Designing a nanobody against a HicB-like antitoxin

The target is a HicB-like antitoxin domain protein from cyanobacteria. Its site combines a helical face, rich in both hydrophobic and acidic side chains, with neighbouring strands and loops.

Target sequence: MNCQYSILIQWSNEDQKYIVSLPEFGPYAHTHGNSYEEALKNGQEVLELLIEDYQARNKPLPKPSNLKVTVEV

Starting nanobody: EVQLVESGGGLVQPGGSLRLSCAASGVTFSINLMGWFRQAPGKGREFVATHRRIGSVGRTNYADSVKGRFTISRDNAGNSVYLQMNSLRAEDTAVYYCLFENLLYPPGSRSGDYWGQGTQVTVSS

Predicted complex (target, then binder):
Amino acid sequence: MNCQYSILIQWSNEDQKYIVSLPEFGPYAHTHGNSYEEALKNGQEVLELLIEDYQARNKPLPKPSNLKVTVEV
Amino acid sequence: EVQLVESGGGLVQPGGSLRLSCAASGVTFSINLMGWFRQAPGKGREFVATHRRIGSVGRTNYADSVKGRFTISRDNAGNSVYLQMNSLRAEDTAVYYCLFENLLYPPGSRSGDYWGQGTQVTVSS
């Protein structure tokens, strides 16, 4: 999958899992894993399925977020 | 709260077939994962198969030891998962547990892992 969407992985003490967020796809686009590797794999799979679902429903894909860099003198 | 009801376990001869069913109630999201893990006596719980659902699309994943013999599927509503087990072997003997994971968390929610009570599968040689 050639995509430029963000994947955010954060540890949750409450859940004892790594929580994965896909922020371009809204506040409820989440998954999780028991390790960084598993969390990333799951996040990539969810991302693929979200893109497929958008395309199957003819929904426009969200715009990827860009890294914000402030460069001033 | 999600509740899982498993069925379809039993005693079968080697080479036989069984079909496990798991019905989920209390499902509130169209993005979720359901699947099957198993635990043989004296061993840890082992991954068997999963079906990850996002709206109208899904993806399956299988343990290498069951590929080509087991097939996971979901109903149209996506609230039940099935495991068709063919060409069963003595090594498939285990308690099979249904798993449900919420892939979306509303703010303040706990982990979305829910497990069934388990159903015994015995392959008698």

The nanobody's CDR2 loop meets the helix, and CDR3 meets the strands and loops. All structures and binding effects here are computed predictions, not measurements. Numbering runs sequentially along each chain, without an antibody scheme. Mutated residues always belong to the binder, and the residues they touch belong to the target. Each variant is made from, and compared with, the best design so far.

1. Does asparagine 102 to aspartate reduce predicted binding? Asn102, in CDR3, only grazes the target's His32.

Result: Yes, it reduces it, and the starting design stays. The variant cannot be placed reliably. The added negative charge may sit poorly beside the binder's own Glu101.

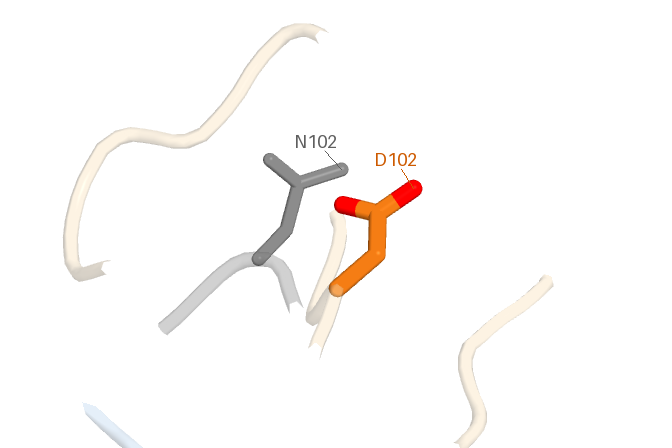
Asparagine 102 to aspartate, with no target residue near enough to draw; close-ups show old side chains gray, new ones orange and target residues blue. These views use one predicted model apiece and draw its polar contacts as dashes; the description keeps to bonds found in a majority of the models.

2. True or false: glycine 55 to glutamate, leucine 104 to aspartate and serine 111 to glycine together cost predicted binding. Gly55 brushes Asp53, Leu104 rests on Tyr28 and Ala29, and Ser111 skims Asp15 and Lys17.

Result: True, predicted binding is lost, and the mutations are dropped. No dependable complex emerges. Putting acids beside the target's Asp53 and in a hydrophobic contact could both hurt, but the effects cannot be separated.

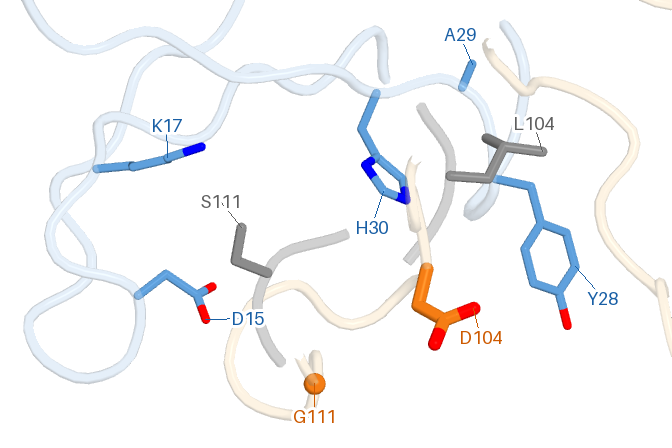
Leucine 104 to aspartate and serine 111 to glycine, with target Asp15, Lys17, Tyr28 and Ala29.

3. How does predicted binding shift, if at all, with arginine 52 to lysine? Arg52 forms a salt bridge with Glu45, hydrogen-bonds to Thr31 and Asn42, and lies against Val46 and Leu49.

Result: It shifts downward in the model, so arginine stays. The binding geometry becomes uncertain. Lysine keeps the charge, which suggests that arginine's reach and broad, flat tip also matter.

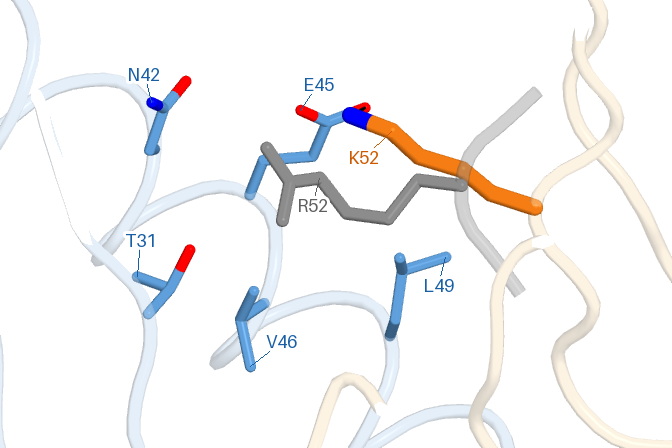
Arginine 52 to lysine, with target Thr31, Asn42, Glu45, Val46 and Leu49.

4. What would you expect from combining glycine 58 to asparagine, asparagine 102 to aspartate, leucine 104 to methionine and glycine 112 to leucine? Gly58 grazes Leu49, Asn102 grazes His32, Leu104 covers Tyr28 and Ala29, and Gly112 has no lasting contact.

Result: Binding probably strengthens, and all four mutations carry forward. Leu112 nestles against Asp15, Lys17 and His32, while Met104 keeps Tyr28. Asn58 still only grazes Leu49, and Asp102 makes no regular contact. The binder's Asn61 and Asp113 gain hydrogen bonds to the target's Glu45 and His32, respectively. Leucine filling empty space is a plausible contributor, though it is not isolated. Asp102, unfavorable alone, is acceptable in this company.

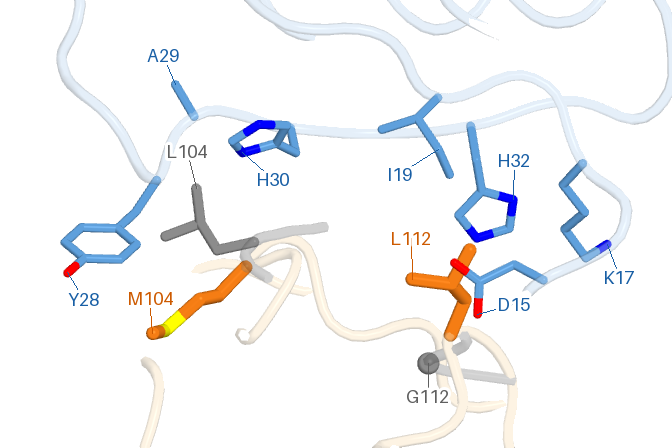
Leucine 104 to methionine and glycine 112 to leucine, with target Asp15, Lys17, Tyr28 and His32.

5. Do asparagine 32 to threonine, tyrosine 105 to valine and serine 111 to proline improve predicted affinity? Tyr105 now just reaches His30, while Asn32, in CDR1, and Ser111 have no stable contact.

Result: Yes, predicted affinity improves, and all three are kept. Val105 lightly touches Tyr28 and His30, and the other two remain off the target. These contacts do not explain the gain; proline might help by stiffening CDR3.

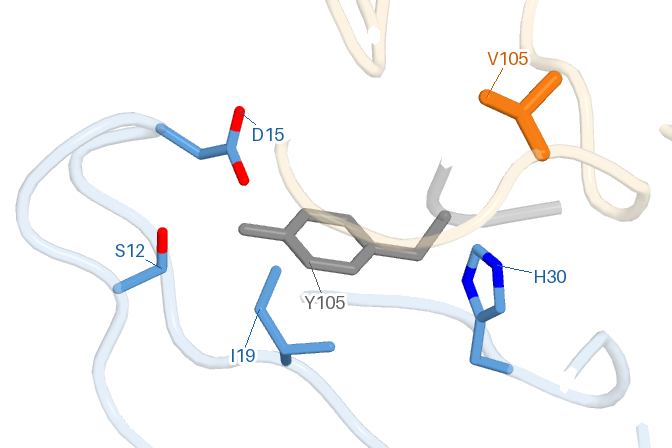
Tyrosine 105 to valine, with target Ser12, Asp15, Ile19 and His30.

6. Suppose isoleucine 54 to leucine is present. Is this a poorer binder in the model? Ile54 sits on the helix's hydrophobic patch of Val46, Leu49 and Leu50.

Result: Yes, it is predicted to be far poorer, and it is discarded. The model finds no convincing placement. The two side chains are equally large but branch differently, so shape may matter here.

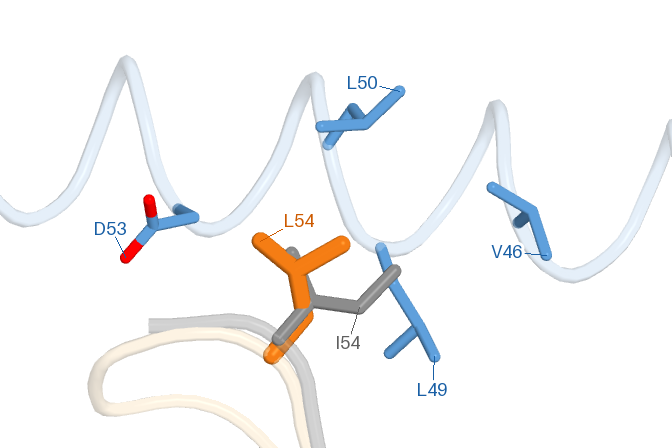
Isoleucine 54 to leucine, with target Val46, Leu49, Leu50 and Asp53.

7. Do isoleucine 54 to leucine, valine 57 to serine, aspartate 102 to glutamine and proline 106 to phenylalanine reduce predicted binding? Ile54 covers the hydrophobic patch, Val57 contacts Leu49, Glu52 and Asp53, Asp102 brushes His30, and Pro106 leans on Tyr28.

Result: Yes, they reduce it, and none is kept. Leu54 trades Val46 for Asp53. Ser57 hydrogen-bonds to Glu52 but leaves Leu49, while Gln102 and Phe106 find no steady partner. The binder's Ser56 loses its hydrogen bonds to the target's Asp53, and its Leu112 leaves Asp15. One new hydrogen bond apparently cannot repay these losses.

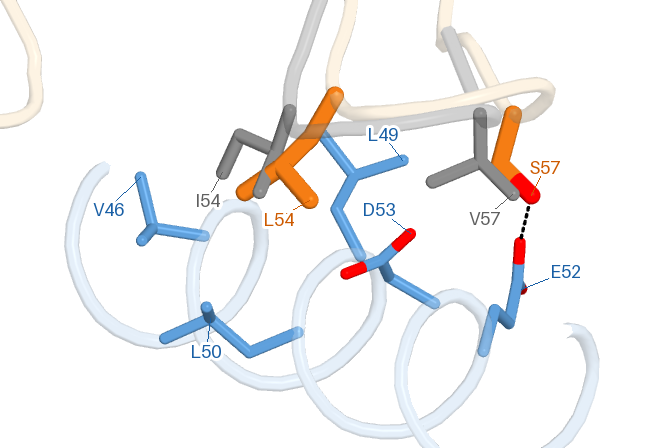
Isoleucine 54 to leucine and valine 57 to serine, with target Val46, Leu49, Leu50, Glu52 and Asp53.

8. True or false: glutamate 101 to serine costs predicted binding. Glu101 presses against His32 and hydrogen-bonds to it.

Result: False; predicted binding rises greatly, and this becomes the best design so far. Ser101 scarcely reaches His32, but the binder's Asp102 now hydrogen-bonds to it, and Leu112 adds contact with Ile19. Removing a long acidic side chain may ease crowding and repulsion within CDR3, letting its neighbours settle.

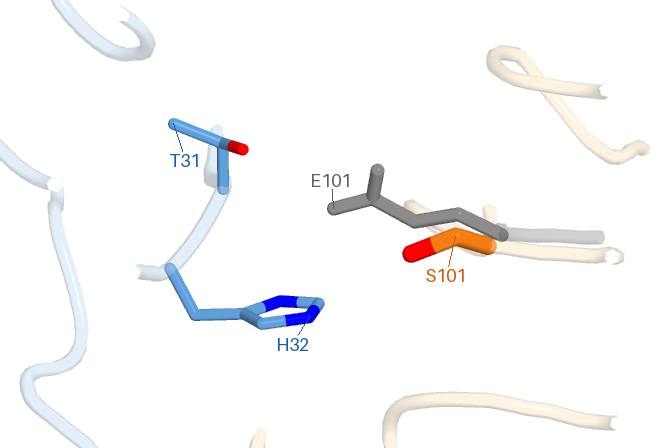
Glutamate 101 to serine, with target Thr31 and His32.

9. Which way does predicted binding move, if at all, with serine 56 to aspartate? Ser56 hydrogen-bonds to Asp53 through both backbone and side chain.

Result: It moves downward in the model, so serine stays. Asp56 keeps only a faint contact with Asp53. The likely reason is that a hydrogen-bond donor gives way to a charge that repels its partner.

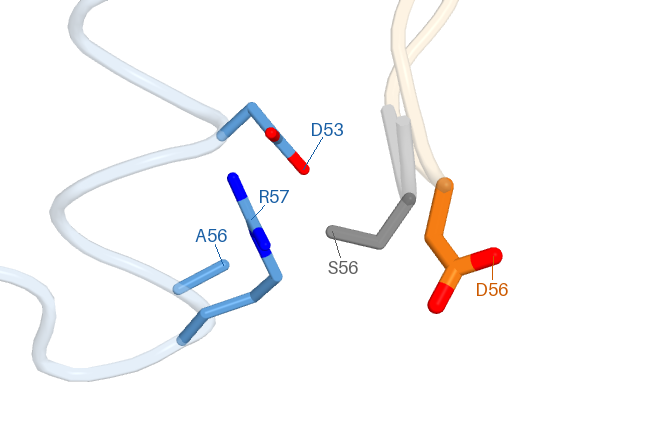
Serine 56 to aspartate, with target Asp53, Ala56 and Arg57.

10. What would you expect from aspartate 102 to tyrosine, proline 106 to leucine and aspartate 113 to glycine? Asp102 hydrogen-bonds to Thr31 and His32, and Pro106 rests on Tyr28. Asp113 has a salt bridge to Lys17 and a hydrogen bond to His32.

Result: Binding probably weakens a great deal, and the set is rejected. No trustworthy arrangement is found. Losing both acidic anchors and a rigid proline could unsettle CDR3, though the individual shares are unknown.

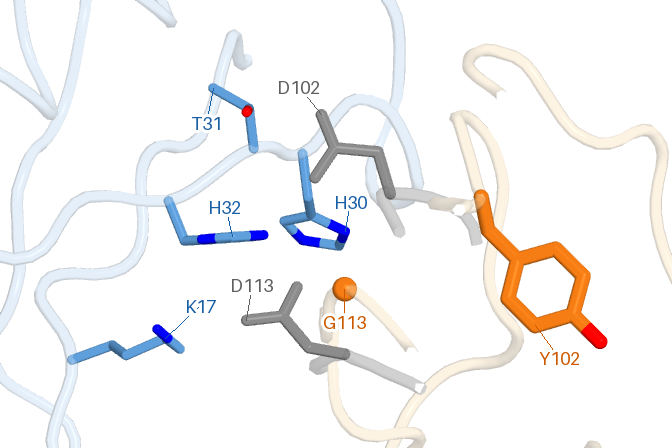
Aspartate 102 to tyrosine and aspartate 113 to glycine, with target Lys17, His30, Thr31 and His32.

11. Do serine 56 to tyrosine, aspartate 102 to histidine and proline 107 to phenylalanine improve predicted affinity? Ser56 bonds to Asp53, Asp102 bonds to Thr31 and His32, and Pro107 lies against Ile19 and His30.

Result: No, predicted affinity drops sharply, and none carries forward. Tyr56 reaches Arg57 but holds Asp53 only by its backbone. His102 merely skims His32, and Phe107 keeps proline's partners. The binder's Met104 gains Ala29, but Leu103 loses its backbone bond to His30, and Leu112 leaves Ile19. The added bulk seems a poor trade for the lost hydrogen bonds.

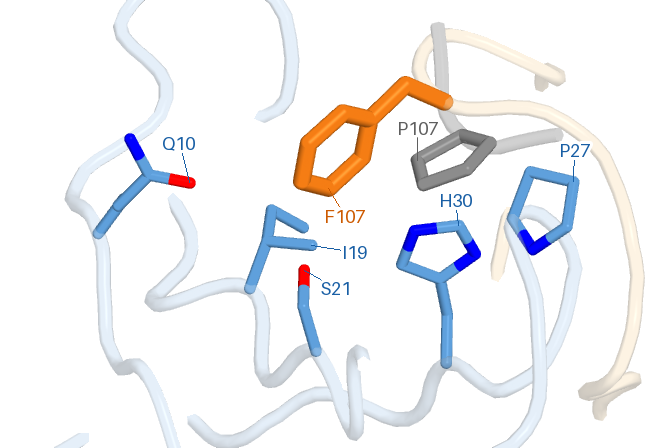
Proline 107 to phenylalanine, with target Gln10, Ile19, Ser21, Pro27 and His30.

12. Suppose valine 57 to glutamate is present. Is this a poorer binder in the model? Val57 fits against Leu49, Glu52 and Asp53.

Result: Yes, a far poorer one is predicted, so valine stays. The complex cannot be modelled with confidence. Glutamate probably sacrifices hydrophobic contact while bringing negative charge up to two target acids.

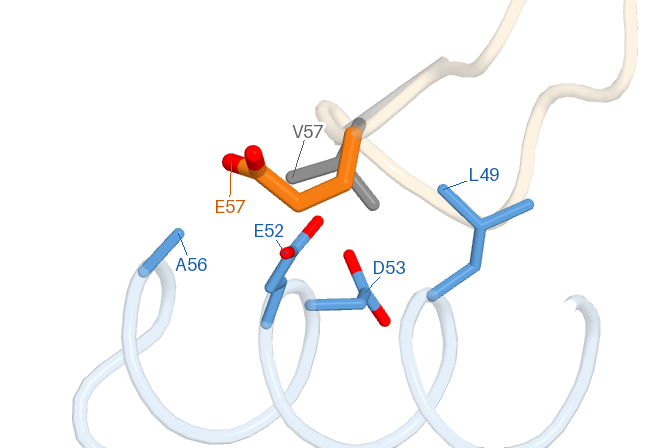
Valine 57 to glutamate, with target Leu49, Glu52, Asp53 and Ala56.

13. Do arginine 52 to threonine, isoleucine 54 to leucine and serine 56 to glycine reduce predicted binding? Arg52 pairs with Glu45 and lies along Val46 and Leu49, Ile54 covers the hydrophobic patch, and Ser56 bonds to Asp53.

Result: Yes, they reduce it greatly and are dropped. No clear binding mode remains. Threonine lacks the charge and glycine the hydroxyl, so CDR2 may lose several holds at once.

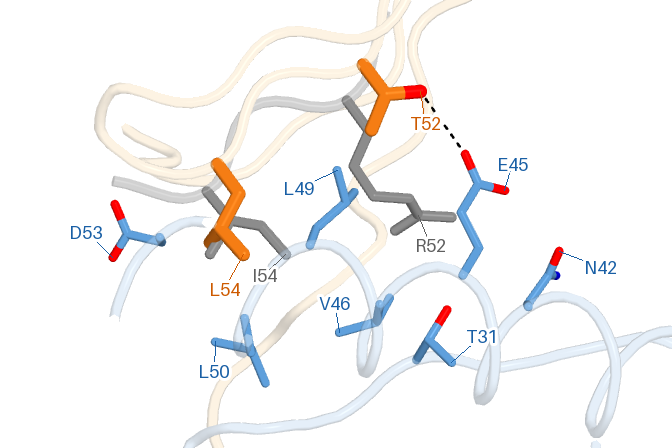
Arginine 52 to threonine and isoleucine 54 to leucine, with target Glu45, Val46, Leu49 and Leu50.

14. True or false: arginine 52 to leucine, glycine 55 to serine, leucine 103 to isoleucine and aspartate 113 to proline cost predicted binding. Arg52 pairs with Glu45, Gly55 brushes Asp53, Leu103's backbone bonds to His30, and Asp113 holds Lys17 and His32.

Result: True, much predicted binding is lost, and all four are discarded. The placement is unreliable. Removing a salt bridge from each loop is a plausible cause, but no mutation is isolated.

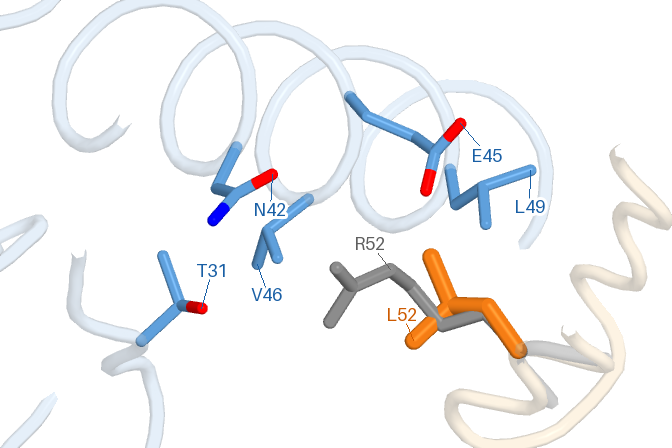
Arginine 52 to leucine, overlaid on the earlier design's pose, with target Thr31, Asn42, Glu45, Val46 and Leu49.

15. How does predicted binding shift, if at all, with isoleucine 54 to leucine now that Ser101 is present? Ile54 still contacts Val46, Leu49 and Leu50.

Result: It shifts downward in the model, so isoleucine stays. Leu54 touches the same three residues, so the contacts do not explain the loss. A subtler difference in fit would agree with variant 6.

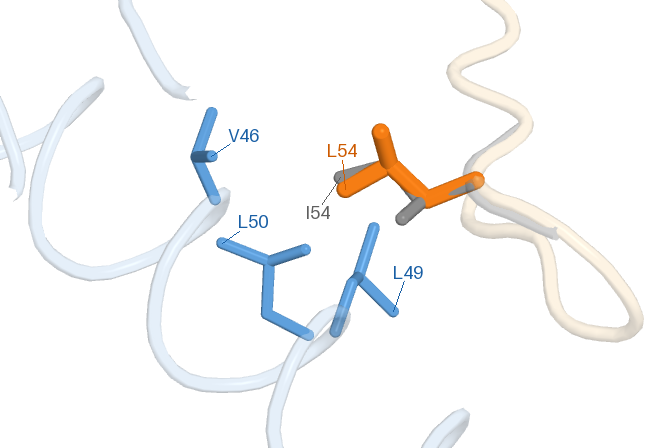
Isoleucine 54 to leucine, with target Val46, Leu49 and Leu50.

16. What would you expect leucine 112 to asparagine to do to binding, if anything? Leu112 is tucked among Asp15, Lys17, Ile19 and His32.

Result: Probably weaken it greatly, so leucine stays. The model cannot settle on a position for the binder. Asparagine is similar in shape but polar, which suggests this spot rewards hydrophobic packing.

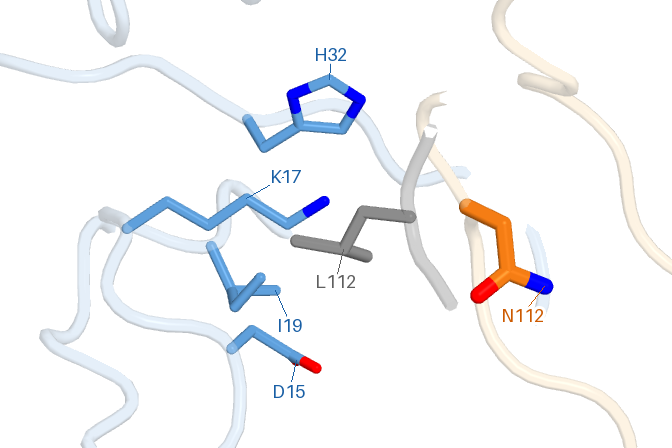
Leucine 112 to asparagine, with target Asp15, Lys17, Ile19 and His32.

The best design overall is variant 8, which includes the mutations of variants 4 and 5. It is predicted to bind far better than the start, with a confidently modelled interface.

Final nanobody: EVQLVESGGGLVQPGGSLRLSCAASGVTFSITLMGWFRQAPGKGREFVATHRRIGSVNRTNYADSVKGRFTISRDNAGNSVYLQMNSLRAEDTAVYYCLFSDLMVPPGSRPLDYWGQGTQVTVSS

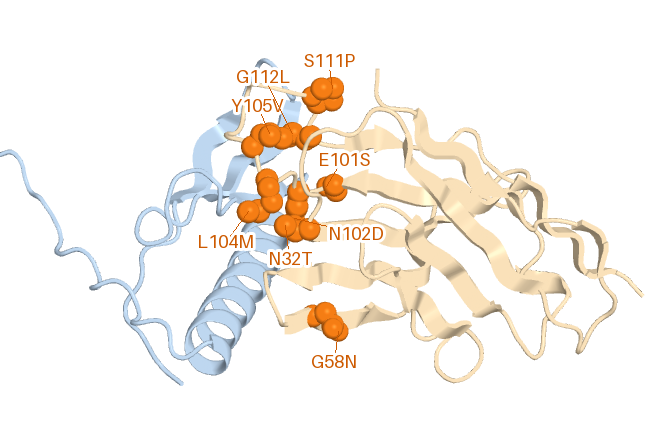
The final complex, with the target pale blue, the binder pale orange and side chains that differ from the start as orange spheres.

Against the target's helix, the predictions favor the binder's Arg52 for Glu45, Ile54 on the hydrophobic patch, a Ser56 hydroxyl for Asp53, and compact, nonpolar Val57. The binder's Arg59 also pairs with the target's Glu48 and Glu52, though it is never varied. Acids at binder positions 56 and 57 are disfavored, as are even the conservative swaps to Lys52 and Leu54.

Against the strands and loops, the predictions favor a small serine at binder position 101, hydrophobic Leu112, and Asp102 and Asp113 bonding to the target's Thr31, His32 and Lys17. The binder's Leu103 and Val105 hold His30 through their backbones, Met104 and Pro106 cover Tyr28, and Pro107 rests on Ile19 and His30. Support for the two aspartates and these prolines comes only from combined mutations. The modelled results argue against a polar residue at 112 and against trading these hydrogen bonds for bulk.